# Fitting a nanobody to redoxin

A lysine on a surface loop of redoxin, the target protein here, offers a binder three kinds of contact: a backbone for hydrogen bonds, a long carbon chain to lean on and a charged tip. The binder is a nanobody, whose three binding loops are CDR1, CDR2 and CDR3. All structures and outcomes below are computed rather than measured, so any predicted effect on binding may be mistaken.

Target sequence: MCKYFFICLLLLAANPSANAAEAGQTPPPCAAVDNKDTTVNFDAYKGKVLLIDFWATWCPPCKKSMPFLNNLRNQRVKEGFEILAINVDENSEDAKNFLKENPVDYTMAYDPNGDCPQKFAVKAMPSSYLVDKTGKIRLVHLGFRDEDESKIQEQVSHLLTE

Starting nanobody: QVQLQESGGGLVQAGGSLRVSCAASGRTSGIRATAWFRQAPGKEREFLAAMAGKTWTFYGDSVRGRFTISRDYAKNSVDLQLDGLRPEDTAVYYCAAQRNIDLVDDPENYDYWGQGTQVTVSS

Folding the sequences together gives this model.
């Protein structure tokens, strides 16, 4: 009986930009490349729960989140959880040097020209996008605080059991 | 230690164009985002556009398609081209900068502000 007006009002209040990545949408294709010079392909993660994480070496909360993200990925990878981190340093060697001292086990891609943050409309660093097994963005996290760890863990668990 | 100076404001008829410039001086090497806001009398400060990182740009909904933000590396300035101006665009236009990329559309995240330049659009 009341389903029409609440659903319609929420959809109308969400006024996404043409290239914004929002909950309910698929991740826009973009030109980040991994260490093998392969352009990232978000469709290749269908069937898995994917966390897309934007970071830079000049971003302290980005770096603070990396041990948590690495542990979460390692705990859940056999259940079908993956992380794809997109580095946005203008000089990718800064990121590669940082990773030599601070290695992670998840996939790293590099986007020094900023194509991916432009297409995702990333307006805060860090930003994370949680993608379900069908390839749909379910949640967008802006920033990283200590209380976000339990929220991210719960959201990943939920999407893994769908 | 960062100073921002706006220029290029003035009086223009509706439908006209202006270019406002934000020149930065001082210790600018750590600036990660530069944005334009405006404030009309009796209204809250409104986000117009931002340039973050190397090349990525953002626009407020009210100005999308009419205003264009760009960077001039030689002048160390961030410019806003104002096209299709309307009387409701009349405001003081402010440049702001932050050393992070942290909610580029939120004025509270900007540490450095210019004094503003008046744009007046007559009907």
């Amino acid at each position: 009986m009341c389903k029409y007006f609440f659903i319609c009002l929420l959809l109308l209040a969400a006024n996404p930009s043409a290239n914004a990545a929002e909950a309910g949408q698929t991740p826009p294709p973009c030109a980040a490349v991994d260490n093998k010079d392969t352009t990232v392909n978000f469709d290749a993660y269908k069937g898995k729960v994917l966390l897309i994480d934007f970071w830079a070496t000049w971003c302290p909360p980005c770096k603070k989140s990396m041990p948590f993200l690495n542990n979460l990925r390692n705990q859940r990878v056999k259940e079908g959880f993956e992380i794809l981190a997109i580095n946005v340093d203008e000089n990718s060697e800064d990121a590669k040097n940082f990773l030599k001292e601070n290695p992670v086990d998840y996939t790293m891609a590099y986007d020094p020209n900023g194509d991916c943050p432009q297409k995702f409309a990333v307006k805060a660093m860090p930003s994370s996008y949680l993608v379900d097994k069908t390839g749909k963005i379910r949640l967008v996290h802006l920033g990283f605080r200590d209380e976000d760890e339990s929220k991210i863990q719960e959201q990943v668990s939920h999407l893994l059991t769908e | 230690q960062v100073q921002l100076q706006e220029s290029g404001g003035g009086l223009v008829q509706a439908g006209g164009s202006l270019r406002v410039s934000c020149a930065a001086s001082g210790r600018t090497s750590g600036i990660r985002a530069t944005a334009w806001f405006r404030q009309a009398p009796g209204k809250e400060r409104e986000f117009l556009a931002a340039m973050a990182g190397k090349t990525w740009t953002f626009y407020g909904d009210s100005v999308r398609g009419r205003f264009t933000i760009s960077r001039d590396y030689a002048k160390n300035s961030v410019d806003l081209q104002l096209d299709g101006l309307r009387p409701e665009d009349t405001a003081v236009y402010y440049c702001a900068a932050q050393r992070n990329i942290d909610l580029v559309d939120d004025p509270e995240n900007y540490d450095y502000w210019g004094q503003g330049t008046q744009v007046t659009v007559s009907s």

Residues are numbered sequentially along each chain, without an antibody numbering scheme. At the start, the nanobody's CDR3 runs along target Lys123, Ala124 and Met125. CDR2 reaches target Glu90, Asn113 and Gln118, and Arg32 of CDR1 rests on target Trp58. Each variant alters the nanobody and is compared with the best design so far.

## CDR2 beside target Glu90 and Asn113

Problem: What follows from K54F, which puts an aromatic ring in place of a CDR2 lysine?

Solution: The change is predicted to be neutral and is not kept. Lys54 hydrogen-bonds to target Asn113 and meets target Glu90 through both packing and a backbone hydrogen bond. Phe54 retains only the packing, which suggests that those polar contacts contribute little overall.

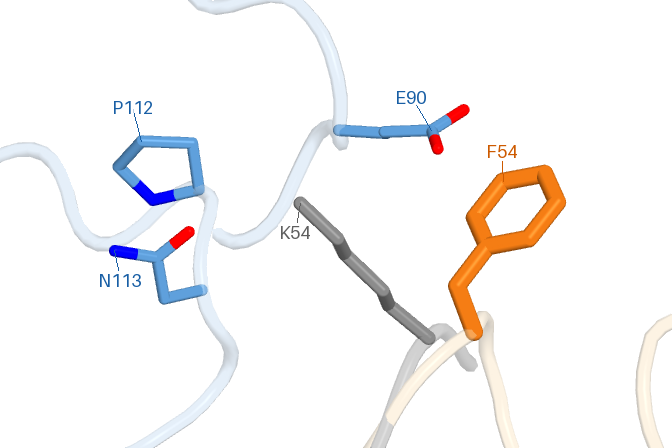
K54F is shown near Glu90, Pro112 and Asn113, with the old side chain gray, the new one orange and target residues blue. Here and below, any dashes link polar atoms that lie close in one sampled model; the text follows the consensus of the predictions, so the two can differ.

## CDR3 and CDR1 around target Trp58 and Ala124

Problem: How does D102I, an exchange of acid for branched hydrocarbon in CDR3, affect the design?

Solution: It is expected to hurt badly. Asp102 only grazes target Lys123 and Ala124, yet with Ile102 the nanobody has no reliable modelled position on the target. Such slight contacts do not explain the loss, and the starting design stays.

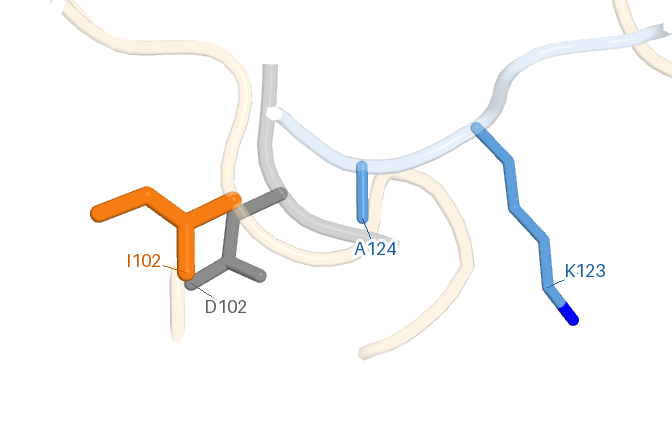
D102I is shown beside target Lys123 and Ala124.

Problem: What does trimming one carbon from CDR3 with I101V do?

Solution: This variant is a better predicted binder and becomes the best design so far. Ile101 packs against target Trp58, Ala124 and Met125 and forms a backbone hydrogen bond with Met125. Val101 keeps everything except the Ala124 contact. In CDR2, Lys54 shifts its packing from target Glu90 to Asn113, and Trp56 leaves target Gly114. The smaller side chain may sit more comfortably in this nonpolar spot.

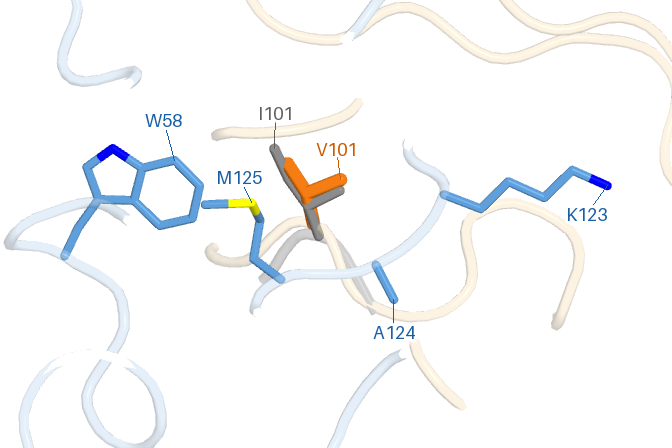
I101V is shown among target Trp58, Lys123, Ala124 and Met125.

Problem: How does V101I/D102E fare, restoring isoleucine and lengthening the neighboring acid?

Solution: The pair is predicted to be deleterious and is set aside. Ile101 regains target Ala124, while Glu102, like the aspartate, hardly reaches target Lys123 and Ala124. Undoing the valine could account for the decline, so the effect of the glutamate is unclear.

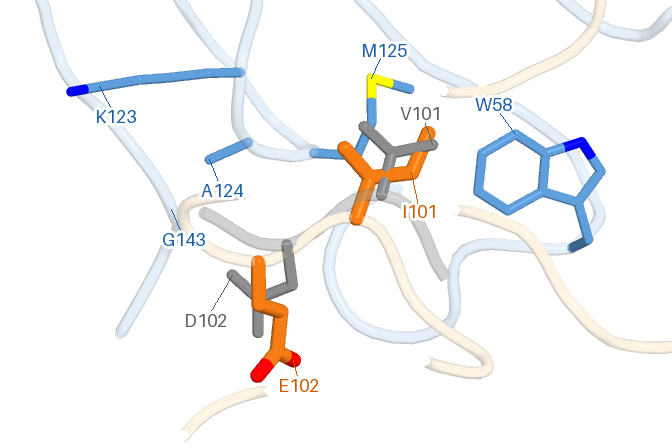
V101I/D102E is shown with target Trp58, Lys123, Ala124, Met125 and Gly143.

Problem: What happens with R32L/V101I, which combines a CDR1 leucine with the CDR3 isoleucine?

Solution: The result is a far poorer predicted binder and is dropped. Arg32 and Val101 both lie against target Trp58, and after the changes no dependable binding mode emerges. The starting design docks with Ile101 and differs from this variant only at position 32, which implicates the leucine. Arginine's long chain and flat, charged end may suit the tryptophan ring better.

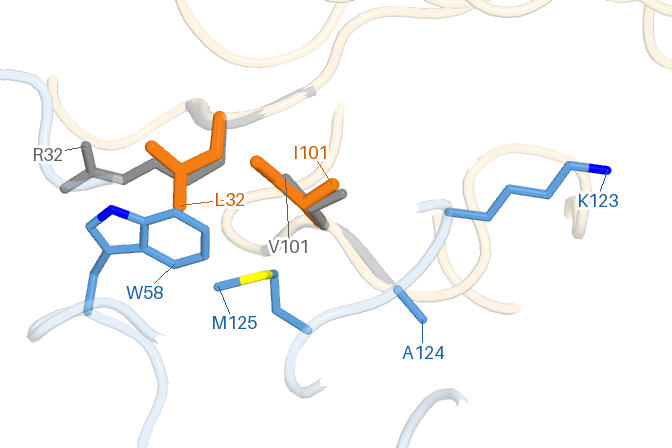
R32L/V101I is laid onto the earlier design's pose, near target Trp58, Lys123, Ala124 and Met125.

Problem: What is the effect of L103V, a shorter side chain in the middle of CDR3?

Solution: It is expected to hurt, so leucine stays. Leu103 pairs its backbone with that of target Lys123 and packs against target Ala124. Val103 gives up both and leans on target Lys123 and Leu142 instead. Despite some new packing elsewhere, Arg32 loses target Trp58 and Lys54 loses target Asn113, suggesting that the whole nanobody shifts.

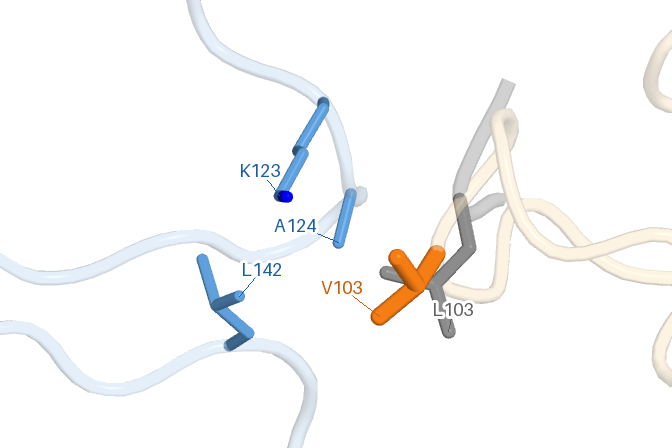
L103V is shown with target Lys123, Ala124 and Leu142.

Problem: And what of L103A, which leaves just a methyl group there?

Solution: This too is a poorer predicted binder and is not kept. Ala103 merely brushes target Lys123 and Ala124, without leucine's backbone hydrogen bond. Lys54 again loses target Asn113, although Trp56 gains packing on target Trp58 and Asp105 on target Lys123. Leucine's side chain may help hold the backbone where it can bond.

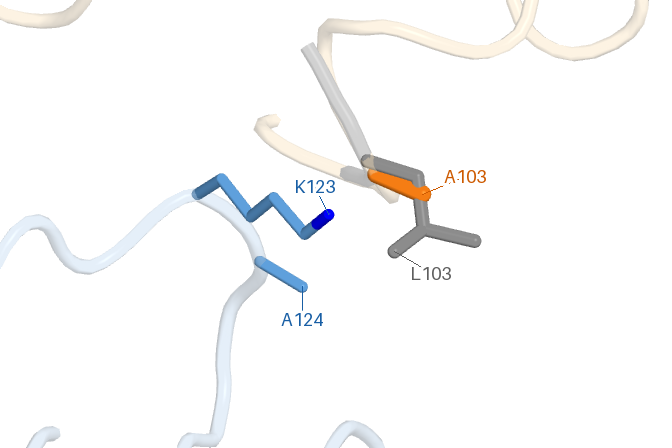
L103A is shown beside target Lys123 and Ala124.

## The two flanks, from target Asn113 to Leu142

Problem: What comes of K54F/D102W, which places aromatic rings in both CDR2 and CDR3?

Solution: The pair is predicted to be beneficial, and both changes are carried forward. Where Asp102 scarcely meets the target, Trp102 spreads over target Ala124, Leu142 and Gly143, a nonpolar patch suited to a broad ring. Phe54 trades lysine's contacts with target Asn113 for packing on target Glu90. Thr55 now packs against target Asn113, and Val101 against target Ala124.

Since K54F alone is neutral in the starting design, tryptophan is the likelier source of the gain, though it is never tried alone. Given the D102I result, shape and reach seem to matter here beyond simple hydrophobicity.

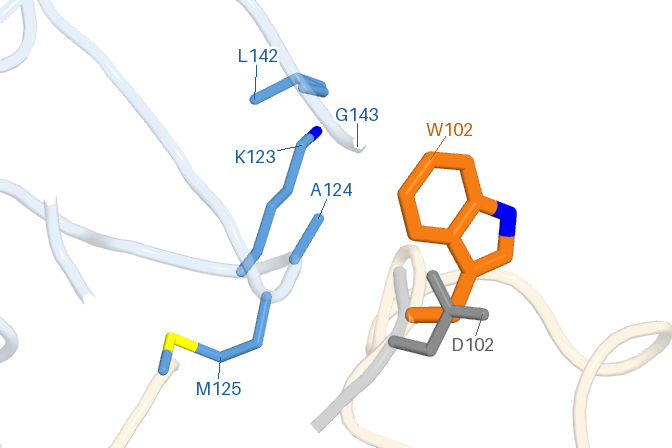
D102W is shown with target Lys123, Ala124, Met125, Leu142 and Gly143.

Problem: What does removing a CDR2 hydroxyl through T55A do?

Solution: The predicted effect is neutral, and threonine is retained. Thr55 packs against target Asn113 and hydrogen-bonds to its backbone, whereas Ala55 only skims target Asn113 and Gln118. That bond appears dispensable, perhaps because water can take its place.

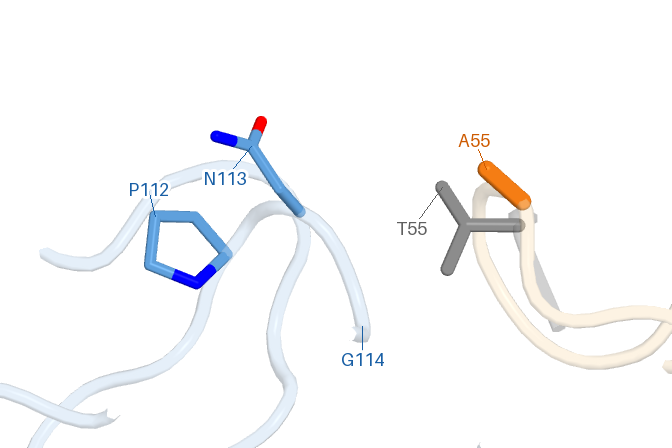
T55A is shown near target Pro112, Asn113 and Gly114.

Problem: How does the design respond to V101T, which makes this CDR3 side chain polar at nearly the same size?

Solution: The change is predicted to be strongly deleterious and is discarded. Val101 nestles against target Trp58, Ala124 and Met125, but with Thr101 no convincing complex forms. A hydroxyl probably pays a price for leaving water to enter these nonpolar surroundings.

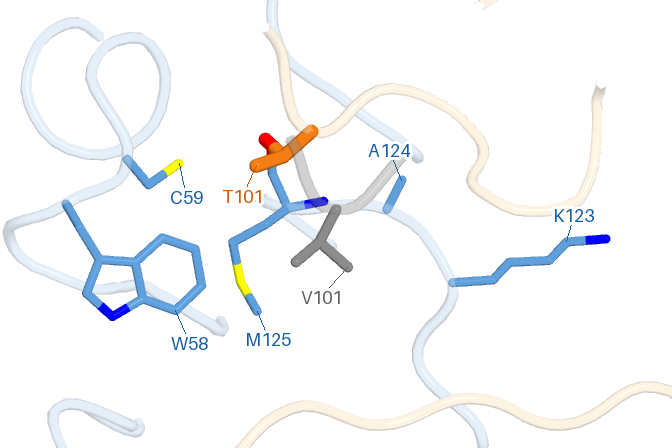
V101T is shown among target Trp58, Cys59, Lys123, Ala124 and Met125.

Problem: What results from T55L/D105E, which enlarges one residue each in CDR2 and CDR3?

Solution: The combination is expected to hurt greatly and is not adopted. Thr55 bonds to the backbone of target Asn113, and Asp105 forms a salt bridge with target Lys123. The variant has no trustworthy placement. Leucine might crowd the target loop, or the longer acid might misplace its charge, but the two effects cannot be separated.

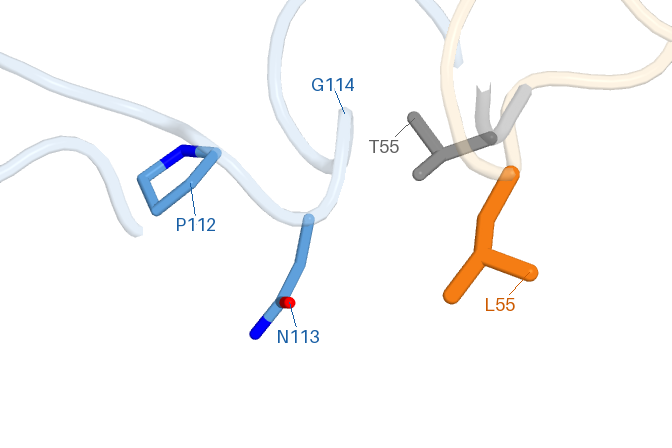
T55L is shown near target Pro112, Asn113 and Gly114.

Problem: How does T57S/D105Q compare, with a methyl removed in CDR2 and a charge removed in CDR3?

Solution: It is a much poorer predicted binder, so neither change stays. Thr57 hydrogen-bonds to target Gln118 through both backbone and side chain, and Asp105 pairs with target Lys123. With the changes, docking becomes uncertain. Glutamine cannot form a salt bridge, and serine may hold its hydroxyl less firmly, so either could contribute.

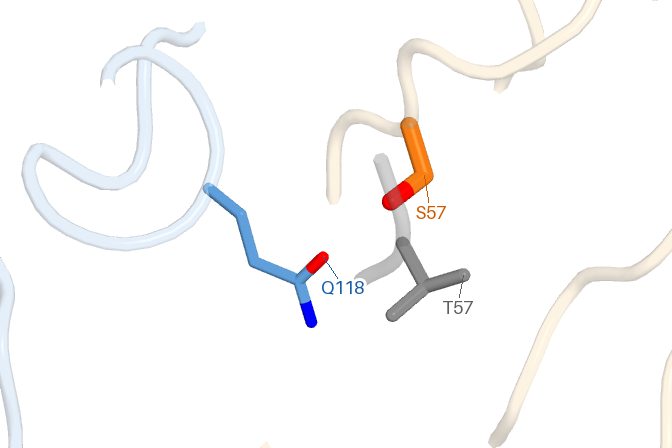
T57S is shown beside target Gln118.

Problem: What about Q98E/V101I, which adds a negative charge and a carbon to CDR3?

Solution: The prediction is a strongly deleterious effect, and the variant is dropped. Gln98 has no steady contact with the target, while Val101 sits against target Trp58, Ala124 and Met125. The variant finds no well-defined binding position. Isoleucine may crowd this spot or glutamate may disturb the loop, but the contacts do not settle the cause.

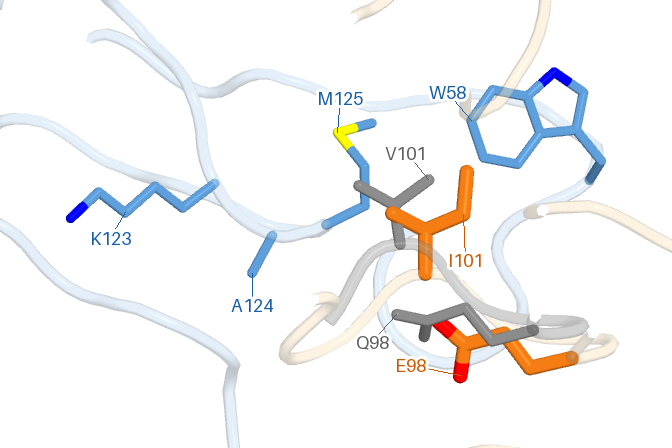
Q98E/V101I is shown with target Trp58, Lys123, Ala124 and Met125.

## Along the target from Gln118 to Met125

Problem: What is the outcome of T57I, which keeps a branched side chain in CDR2 but removes its hydroxyl?

Solution: The change is expected to hurt and is not kept. Ile57 preserves the backbone hydrogen bond to target Gln118 but cannot make threonine's side-chain bond. Trp56 picks up target Gly114, apparently without making up the difference. The hydroxyl seems to be a useful partner for the glutamine.

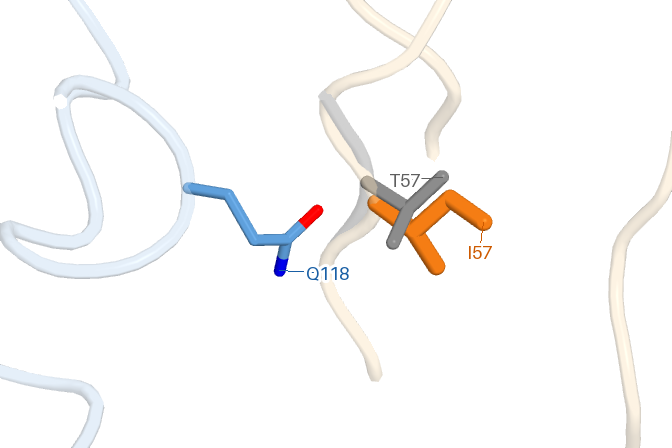
T57I is shown beside target Gln118.

Problem: What happens when the same change is paired with the CDR3 isoleucine, as T57I/V101I?

Solution: This is a far poorer predicted binder and is also set aside. The changes affect the hydrogen bonding to target Gln118 and the packing around target Trp58 and Met125, and no reliable complex remains. Because T57I alone still docks, Ile101 appears to deepen the loss, consistent with a snug space that favors valine.

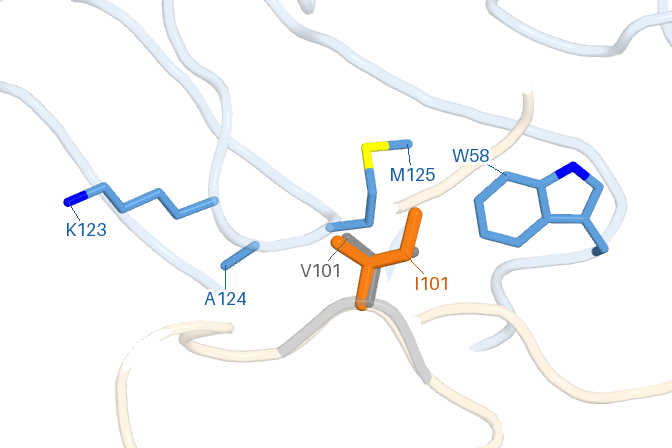
V101I is shown among target Trp58, Lys123, Ala124 and Met125.

Problem: How does L103W, a second tryptophan in CDR3, perform?

Solution: It is predicted to be strongly deleterious, so leucine remains. Trp103 keeps leucine's backbone hydrogen bond to target Lys123 and adds packing on target Leu142, while Thr55 loses its packing on target Asn113. These small differences do not explain so large a drop. The ring might compete for room with Trp102, which already covers target Leu142.

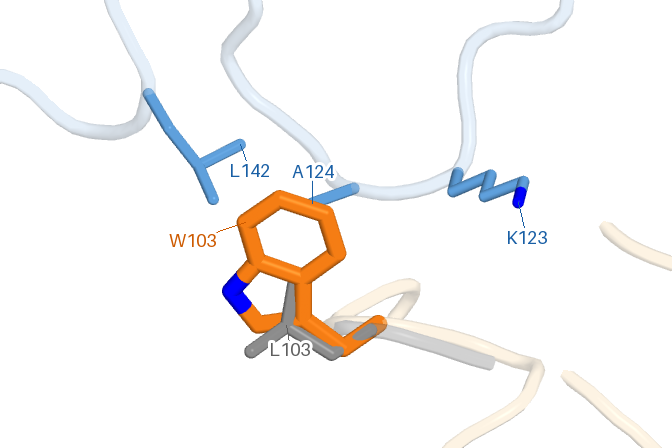
L103W is shown with target Lys123, Ala124 and Leu142.

Problem: What does an aromatic ring do at the neighboring nonpolar spot, in V101F?

Solution: It is expected to hurt severely and is not retained. Val101 fits against target Trp58, Ala124 and Met125 while bonding to the Met125 backbone. With Phe101, the nanobody has no credible modelled placement. The ring is probably too large to let the two backbones meet.

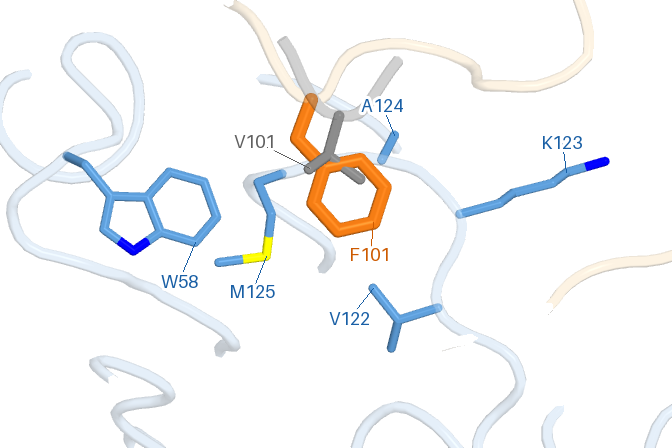
V101F is shown among target Trp58, Val122, Lys123, Ala124 and Met125.

Problem: What does F58V do, exchanging a CDR2 ring for a small branched side chain?

Solution: The variant is a far better predicted binder and is carried forward. The nanobody's Phe58 lies across target Ala121, Val122 and Lys123, whereas Val58 touches only Lys123. Trp56 now reaches target Val122, Thr55 replaces Phe54 against target Glu90, and framework Arg71 gains a salt bridge with that glutamate. Removing the ring plausibly lets CDR2 settle into a better fit.

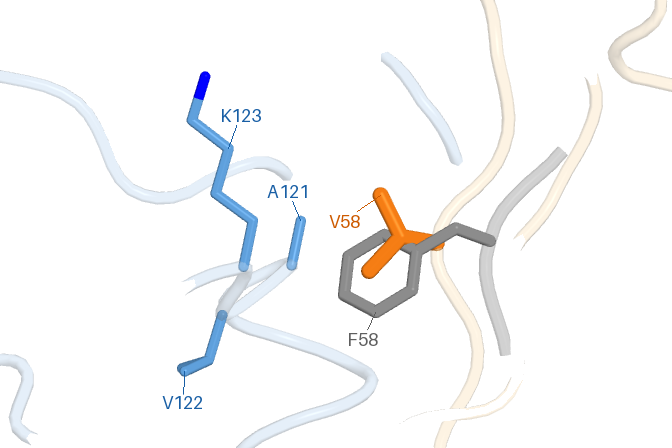
F58V is shown beside target Ala121, Val122 and Lys123.

## The whole interface

The best design overall carries K54F/F58V/I101V/D102W. It is a far better predicted binder than the start, and its interface is modelled with confidence.

Final nanobody: QVQLQESGGGLVQAGGSLRVSCAASGRTSGIRATAWFRQAPGKEREFLAAMAGFTWTVYGDSVRGRFTISRDYAKNSVDLQLDGLRPEDTAVYYCAAQRNVWLVDDPENYDYWGQGTQVTVSS

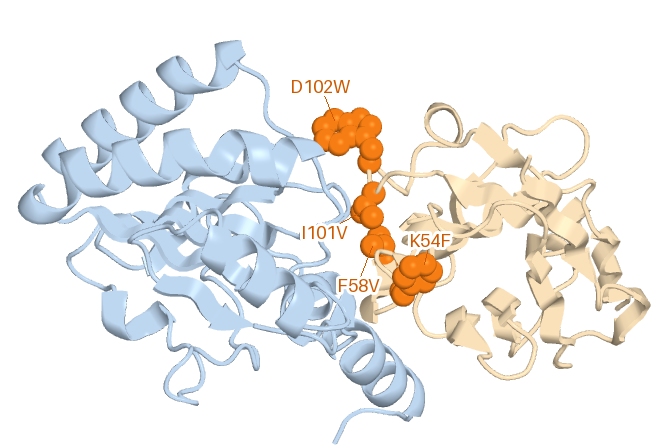
The final complex is shown with the target pale blue, the binder pale orange and the side chains that differ from the start as orange spheres.

The predictions favor a CDR3 whose backbone bonds to target Met125 through position 101 and to target Lys123 through positions 103 and 104. Position 101 does best with small, nonpolar valine, and 103 with leucine. Tryptophan at 102, favored in combination with Phe54, covers target Ala124, Leu142 and Gly143. Asp105 supplies a charge partner for target Lys123, although its role is never isolated, and Arg32 rests on target Trp58.

In CDR2, the favored arrangement has Trp56 against target Val88, Pro117, Gln118, Val122 and Met125, the Thr57 hydroxyl bonded to target Gln118, and compact valine at 58. Framework Arg71 pairs with target Glu90. Positions 54 and 55 tolerate phenylalanine and alanine, respectively.

The predictions argue against larger or polar side chains at 101, isoleucine at 57 or 102, leucine at 32, and either shrinking Leu103 or enlarging it to tryptophan. Added bulk appears useful only where redoxin has room for it.